# A nanobody against a putative bacteriophage protein

The target was a putative bacteriophage protein from the Terrabacteria group.

Target sequence: MADRPIPTIGRNVHFQTYGTPGGEFPSQTCAAIITHVYPDDEPDKGDMVDLKVIYRNGDSYKTFVNRADEPTPGCWNWPPRV

Starting nanobody, numbered sequentially along the chain: QVQLVQSGGGLVQAGGSLRLSCAASVRGSRVADMGWYRQAPGKQRELVADINYRGITNYADSGKGRFTISRDNAKNTVYLQMNRLKPEDTAVYYCHATLVSRKAGNAWGQGTQVTVSS

Backbone model:
Amino acid sequence: MADRPIPTIGRNVHFQTYGTPGGEFPSQTCAAIITHVYPDDEPDKGDMVDLKVIYRNGDSYKTFVNRADEPTPGCWNWPPRV
Amino acid sequence: QVQLVQSGGGLVQAGGSLRLSCAASVRGSRVADMGWYRQAPGKQRELVADINYRGITNYADSGKGRFTISRDNAKNTVYLQMNRLKPEDTAVYYCHATLVSRKAGNAWGQGTQVTVSS
Repeated sequence: MADRPIPTIGRNVHFQTYGTPGGEFPSQTCAAIITHVYPDDEPDKGDMVDLKVIYRNGDSYKTFVNRADEPTPGCWNWPPRV
Repeated sequence: QVQLVQSGGGLVQAGGSLRLSCAASVRGSRVADMGWYRQAPGKQRELVADINYRGITNYADSGKGRFTISRDNAKNTVYLQMNRLKPEDTAVYYCHATLVSRKAGNAWGQGTQVTVSS
């Protein structure tokens, strides 16, 4: 496998909202900034971070957010390159 | 796993107040972030307020200045104090919580009806 980018404080990433259980309100992509990086010495291999998630009408500060390779509700992911 | 149990909704006259509560029961994990959402008939569910593990809050414009979110980490409970209620606040209110978990655990509460009569 090619090396994966390492999350660091200040990096711009995407966060995927949870959406509703019935699908009435789908998951959406938000801009986010990494505000904390947790040690990756735990067995489950998640790149866990805290985020400042930026909405059009405010910011939320989310904690203990796991990374996913693809956009996944409740996770952060690296934005695709243009 | 996590179970969320909501209380505190109901019928109230415009200008009145209500306090919603949502208690999380967890085994083996800690509750990370908590929040309140609402859904009126024919509308999408929208964020009302959230509060992270460290107590930092965010409020949607619709309730800013009237609504206050708070949490009691010892009880794993989140509250929403709603003051100066308007008929437009009529909706089903849902709490949401995430877990401190590499498995990205989360849950929604069962929903509670808030009805504000004019």

All structures and binding outcomes here were computed, and none was tested by experiment.

## The target's D59–N66 stretch

Round 1 tried D33P + N52D, which in silico lowered affinity sharply against the reference, the best design so far and at this point the starting one. The binder's D33, in CDR1, had lain against target K62 and hydrogen-bonded to T63, backbone included. Its N52, in CDR2, had bonded to the backbone of target Y61. The variant could not be placed reliably. Proline has no polar side chain and aspartate lacks asparagine's amide donor, so either could have been responsible.

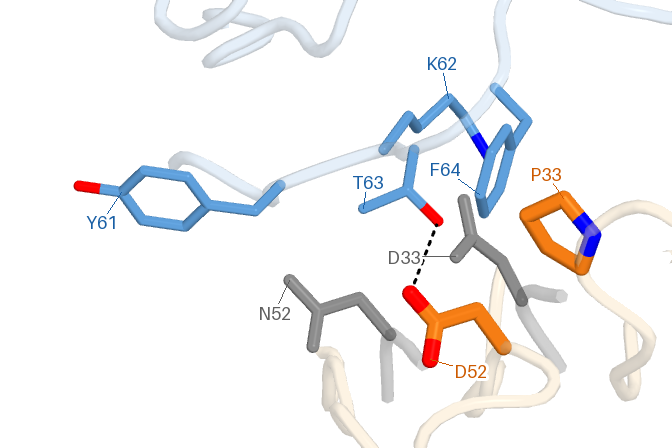
D33P + N52D beside target Y61, K62, T63 and F64, with old side chains in gray, new ones in orange and target residues in blue. The close-ups each come from a single predicted structure, whose polar contacts are dashed; the description keeps to bonds found in a majority of the models.

In round 2, predicted binding under N52H + N58W was severely impaired. The binder's N58, also in CDR2, had hydrogen-bonded to target S60 and the backbone of D59, along the same strand that N52 held. No convincing complex emerged. Two rings may have been too bulky for so close an approach, though their effects could not be separated.

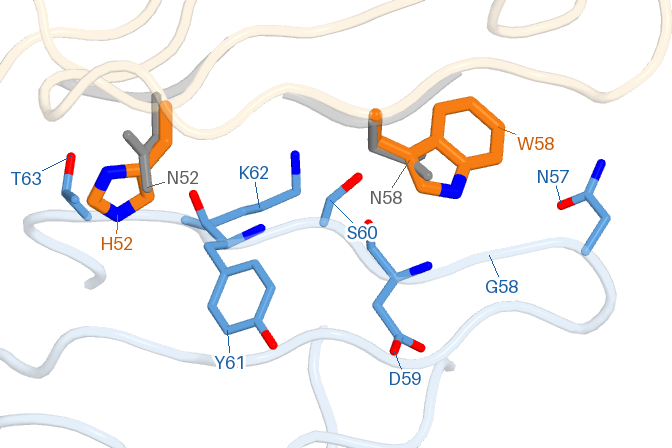
N52H + N58W laid onto the reference pose, along target D59 through T63.

Under D33I + S101T, in round 3, computed affinity fell steeply. Isoleucine could not make the binder's side-chain hydrogen bonds to target T63. S101, in CDR3, had bonded to target N66 through its backbone, which threonine could in principle still do. That made D33I the likelier cause, but with no dependable model of the complex this remained a guess.

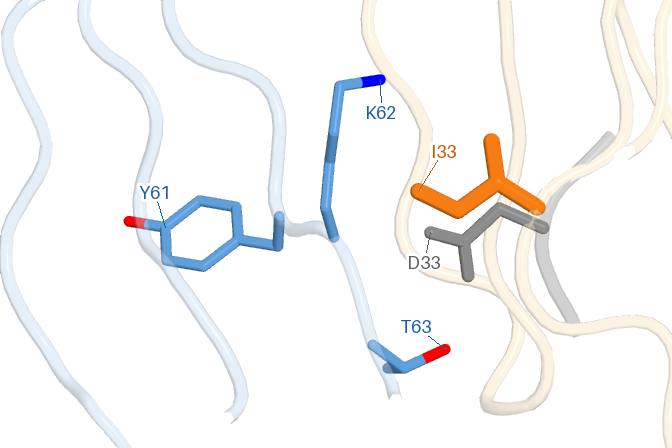
D33I laid onto the reference pose, beside target Y61, K62 and T63.

In round 4, the R102G + N106D variant's predicted affinity sank far below the reference, and its position on the target was uncertain. In CDR3, R102 had reached the backbone of target P39 and G46, rested on M48 and bonded through its own backbone to N66, while N106 had leaned on target Y18. Glycine removed that reach and probably loosened the loop, and aspartate added a charge where the Y18 ring had sat.

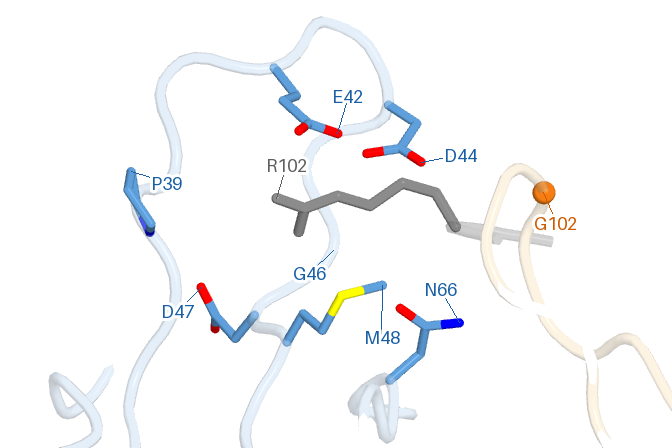
R102G laid onto the reference pose, near target P39, G46, M48 and N66.

## CDR2 and the strand around target Y61

Round 5 brought I56V + Y59W, which in silico plainly weakened binding. Valine at binder position 56 still touched target Y61, as isoleucine had, and neither residue at binder position 59 made a lasting contact. The shorter side chain may have covered the ring less well, but the contacts gave no clear explanation.

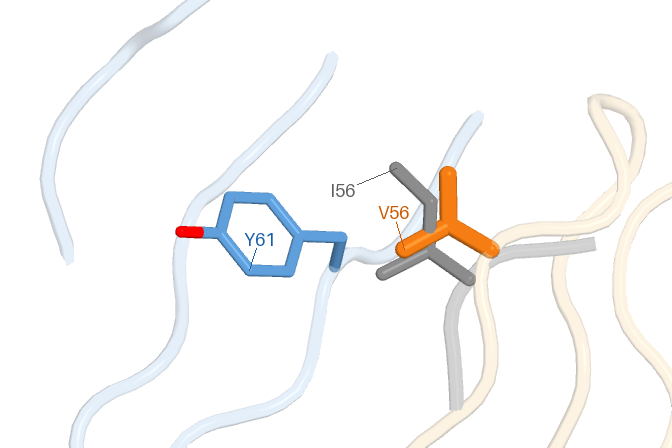
I56V beside target Y61.

In round 6, modelled binding under A32N + Y53I was essentially preserved, and the reference stayed. The binder's A32, in CDR1, had only grazed the target, whereas asparagine hydrogen-bonded to T63. Its neighbour D33 gave up its own bonds to T63 and formed a salt bridge with target K62. Isoleucine at binder position 53 lay against T63 and F64 as tyrosine had. The result looked like an exchange of roughly equivalent interactions.

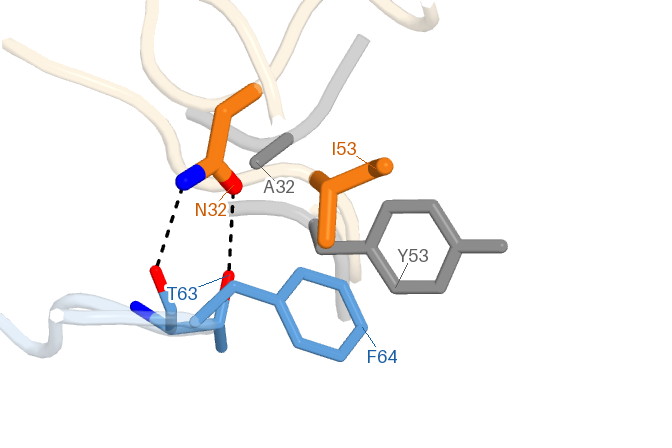
A32N + Y53I beside target T63 and F64.

Under N58A, in round 7, predicted affinity went up, and the variant became the reference. The binder lost asparagine's hydrogen bonds to target D59 and S60, and the alanine settled against Y61 instead. Those bonds had perhaps done little to repay the cost of taking an amide out of water, while a methyl group could sit comfortably beside the ring. A preference for something small would also fit the poor showing of the tryptophan variant in round 2.

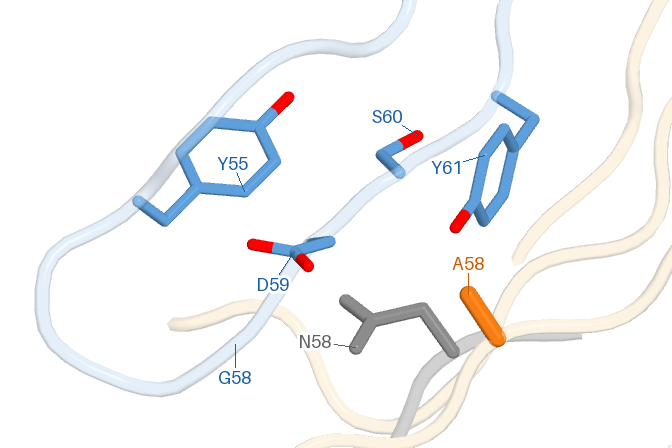
N58A beside target Y55, D59, S60 and Y61.

In round 8, the D50Y variant's computed affinity dropped far below the reference. The binder's D50, at the base of CDR2, had hydrogen-bonded to target S60 and formed a salt bridge with K62. With tyrosine there, no trustworthy binding mode was found. This single replacement suggested that the site needed a compact acid opposite the lysine, although lost charge and added bulk could both have mattered.

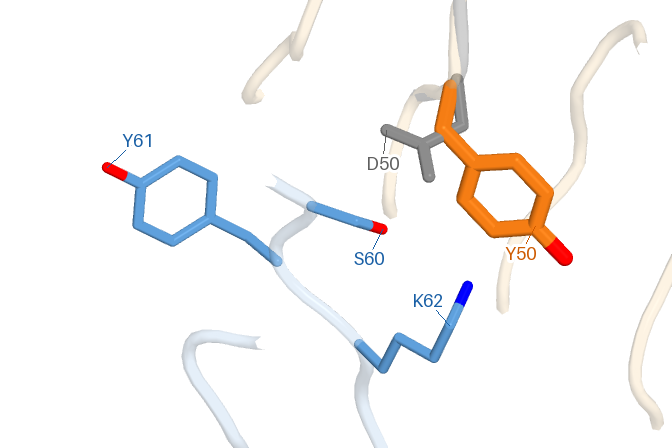
D50Y laid onto the reference pose, beside target S60, Y61 and K62.

## Around target F64, K62 and Y18

Round 9 tested V100T, which in silico left affinity about where it was, so it was not kept. Threonine has nearly the shape of valine, and it rested on target F64 just as the CDR3 valine had. The binder's S101 lost its backbone bond to target N66, while framework R45 gained a contact with target T20. Shape seemed to matter more here than strict hydrophobicity.

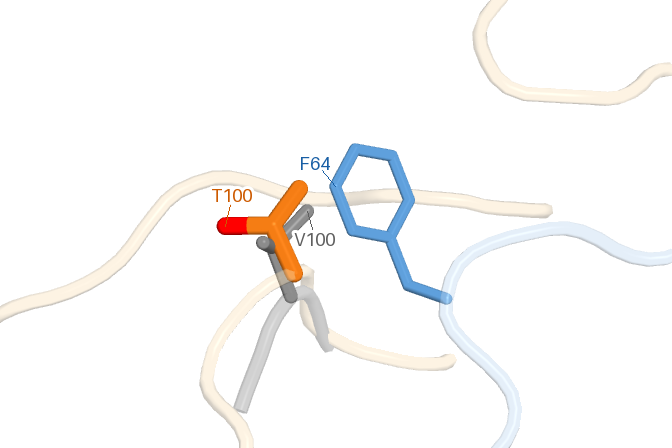
V100T beside target F64.

In round 10, predicted binding under D33E was plainly impaired. Glutamate kept the hydrogen bonds to target T63 and the contact with K62, but no longer packed against T63. The framework also shifted, with binder Y37 replacing Q39 against target F25 and W108 meeting G19 and T20. Since the charge was unchanged, the extra methylene probably spoiled a close fit.

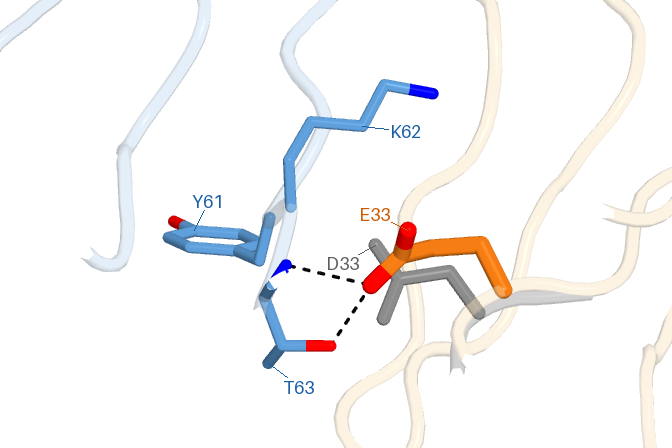
D33E beside target Y61, K62 and T63.

Under D50Y + T98E, in round 11, computed affinity went down drastically and the complex was again poorly defined. The binder's salt bridge to target K62 was removed, and T98, which had lain against target Y18 from CDR3, became a longer, charged residue. D50Y had done comparable damage alone, so this said little about glutamate at position 98.

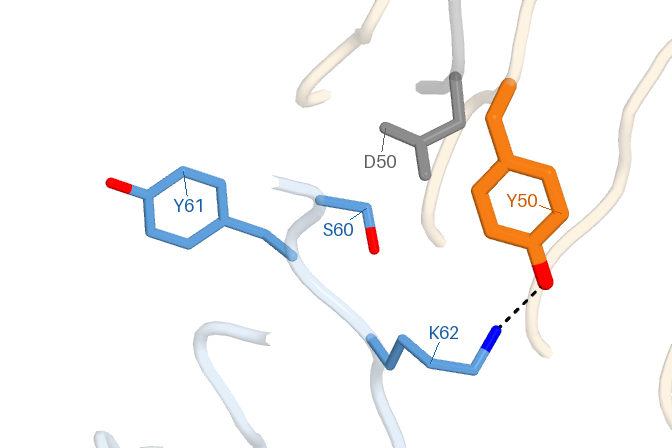
D50Y beside target S60, Y61 and K62.

In round 12, the N106R variant's predicted affinity fell well below the reference, by a large margin. Arginine still lay against target Y18, and the binder even gained contacts elsewhere: R45 with target T20, A58 with S60, and the Y53 backbone with T63. The contacts did not explain the loss, a reminder that a busier interface need not be a better one.

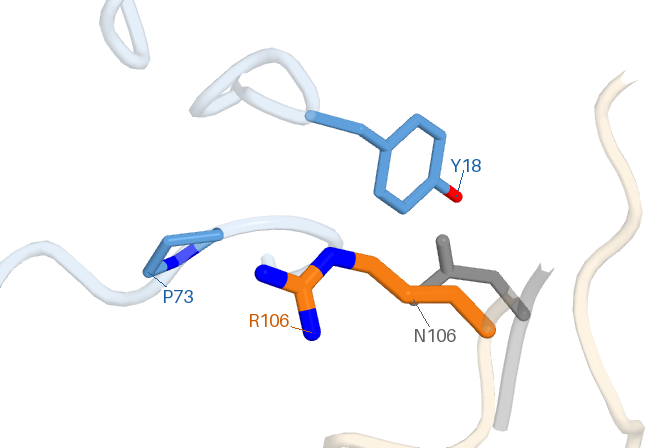
N106R beside target Y18 and P73.

## The target's K45, T63, Y18 and Y38 surroundings

Round 13 introduced T57D + R102K, which in silico raised affinity and became the reference. The binder's R102 had by then only brushed its earlier partners, whereas lysine packed against target K45 and made a backbone hydrogen bond to N66. In CDR2, T57 had just skimmed target Y61, and aspartate made no persistent contact. A better-seated CDR3 was a plausible reason for the gain, but neither replacement was tried alone.

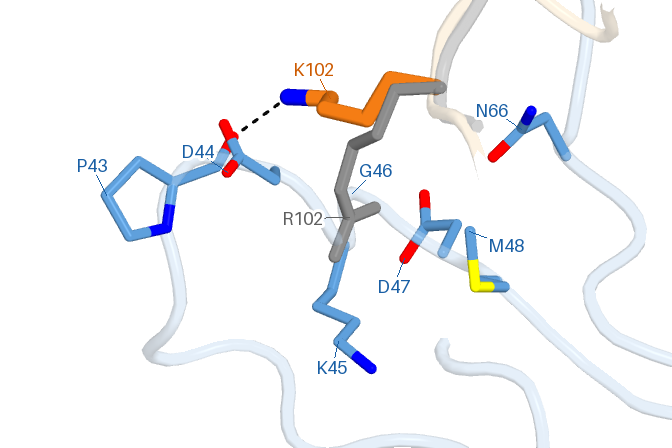
R102K beside target D44, K45, G46, M48 and N66.

In round 14, modelled binding under D33P was badly impaired, with no credible placement on the target. Proline removed the carboxylate that bonded to target T63 and also constrained the CDR1 backbone. It was enough by itself, so the result of round 1 could not be taken as evidence against N52D.

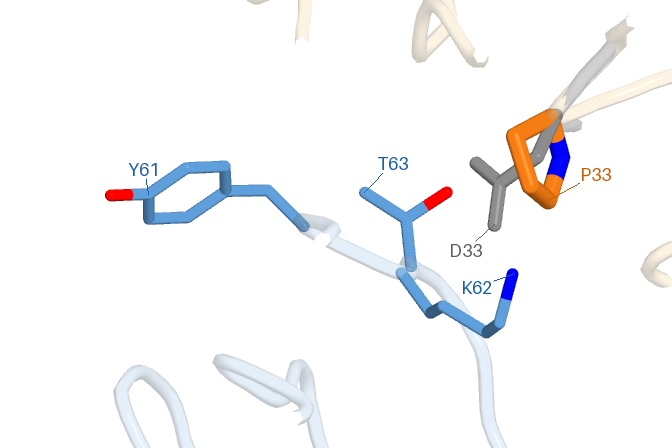
D33P laid onto the reference pose, beside target Y61, K62 and T63.

Under H96W + T98I, in round 15, predicted affinity went down heavily. Both CDR3 residues had packed against target Y18, and the variant had no well-defined binding mode. Larger, greasier side chains might seem natural partners for a tyrosine, but this pair may have crowded the ring or removed useful polar groups.

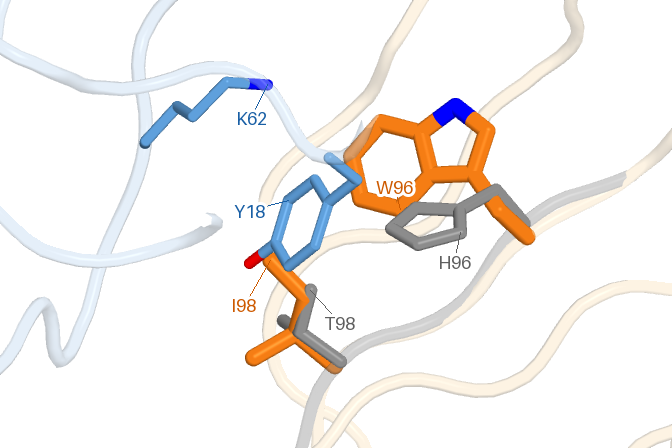
H96W + T98I laid onto the reference pose, near target Y18 and K62.

In round 16, the R54Y + T98D variant's computed affinity rose above the reference, and both replacements were carried forward. The binder's R54, in CDR2, had hydrogen-bonded to target Y38 and paired with the target's own D50. Tyrosine gave up that salt bridge, kept the Y38 bond and added packing against T63. Aspartate at binder position 98 stayed against target Y18 and now hydrogen-bonded to it too. These gains apparently outweighed the losses, which included binder K102's contact with target K45 and S101's bond to N66, though the credit could not be divided.

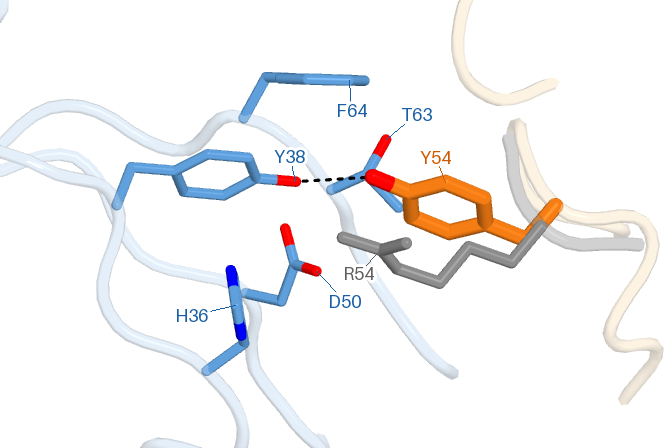
R54Y beside target Y38, D50, T63 and F64.

Round 17 tried D33A + Y59T, which in silico lowered affinity greatly. Alanine lost the binder's hold on target K62 and T63, and N52 came away from target Y61. Binder position 59 went from glancing contact with target G58 and D59 to nothing steady. New backbone bonds, from binder A32 to target T63 and binder L47 to target N57, did not compensate. The earlier rounds pointed to the missing aspartate as the probable cause.

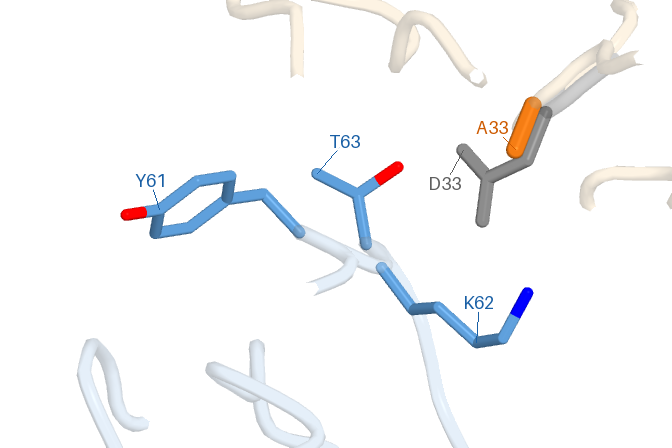
D33A beside target Y61, K62 and T63.

## What the target wants from a binder

The best design was that of round 16, carrying R54Y + T57D + N58A + T98D + R102K. It had a confidently modelled interface and was predicted to bind far better than the start.

Final sequence: QVQLVQSGGGLVQAGGSLRLSCAASVRGSRVADMGWYRQAPGKQRELVADINYYGIDAYADSGKGRFTISRDNAKNTVYLQMNRLKPEDTAVYYCHADLVSKKAGNAWGQGTQVTVSS

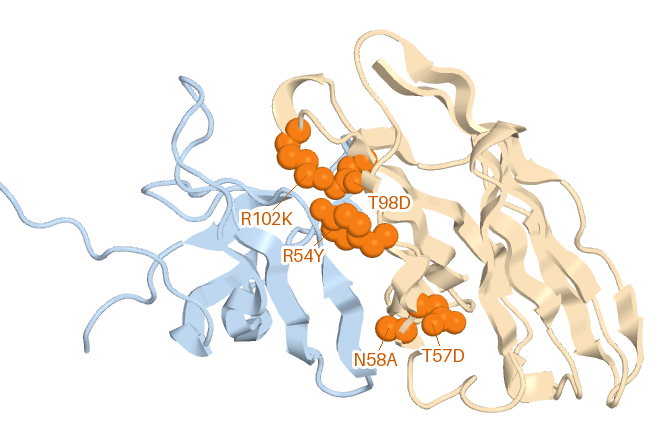
The final complex, with the target in pale blue, the binder in pale orange and side chains differing from the start as orange spheres.

The predictions favored a polar core built on two short binder acids: D50 against target S60 and K62, and D33 bonded to target T63. Binder N52 held the backbone of target Y61, with I56 and a small A58 against that residue. Binder Y53 and V100 covered target F64, where isoleucine (alongside A32N) and threonine, respectively, were tolerated. K102 ended up there too, bonded to the T63 backbone.

Toward the edges, the models favored binder Y54 bonding to target Y38, and modest polar side chains, H96, D98 and N106, around target Y18. Y54 and D98 were supported only as a pair, as were D57 and K102. Framework Y37, R45 and W108 covered target F25, while L47 and D61 met target Y55 and N57, but none of these was varied.

The predictions argued most directly against proline or glutamate at binder position 33, tyrosine at 50 and arginine at 106. Evidence from paired replacements also discouraged alanine or isoleucine at 33, rings at 52 and 58, the R102G + N106D combination, and hydrophobic bulk against target Y18.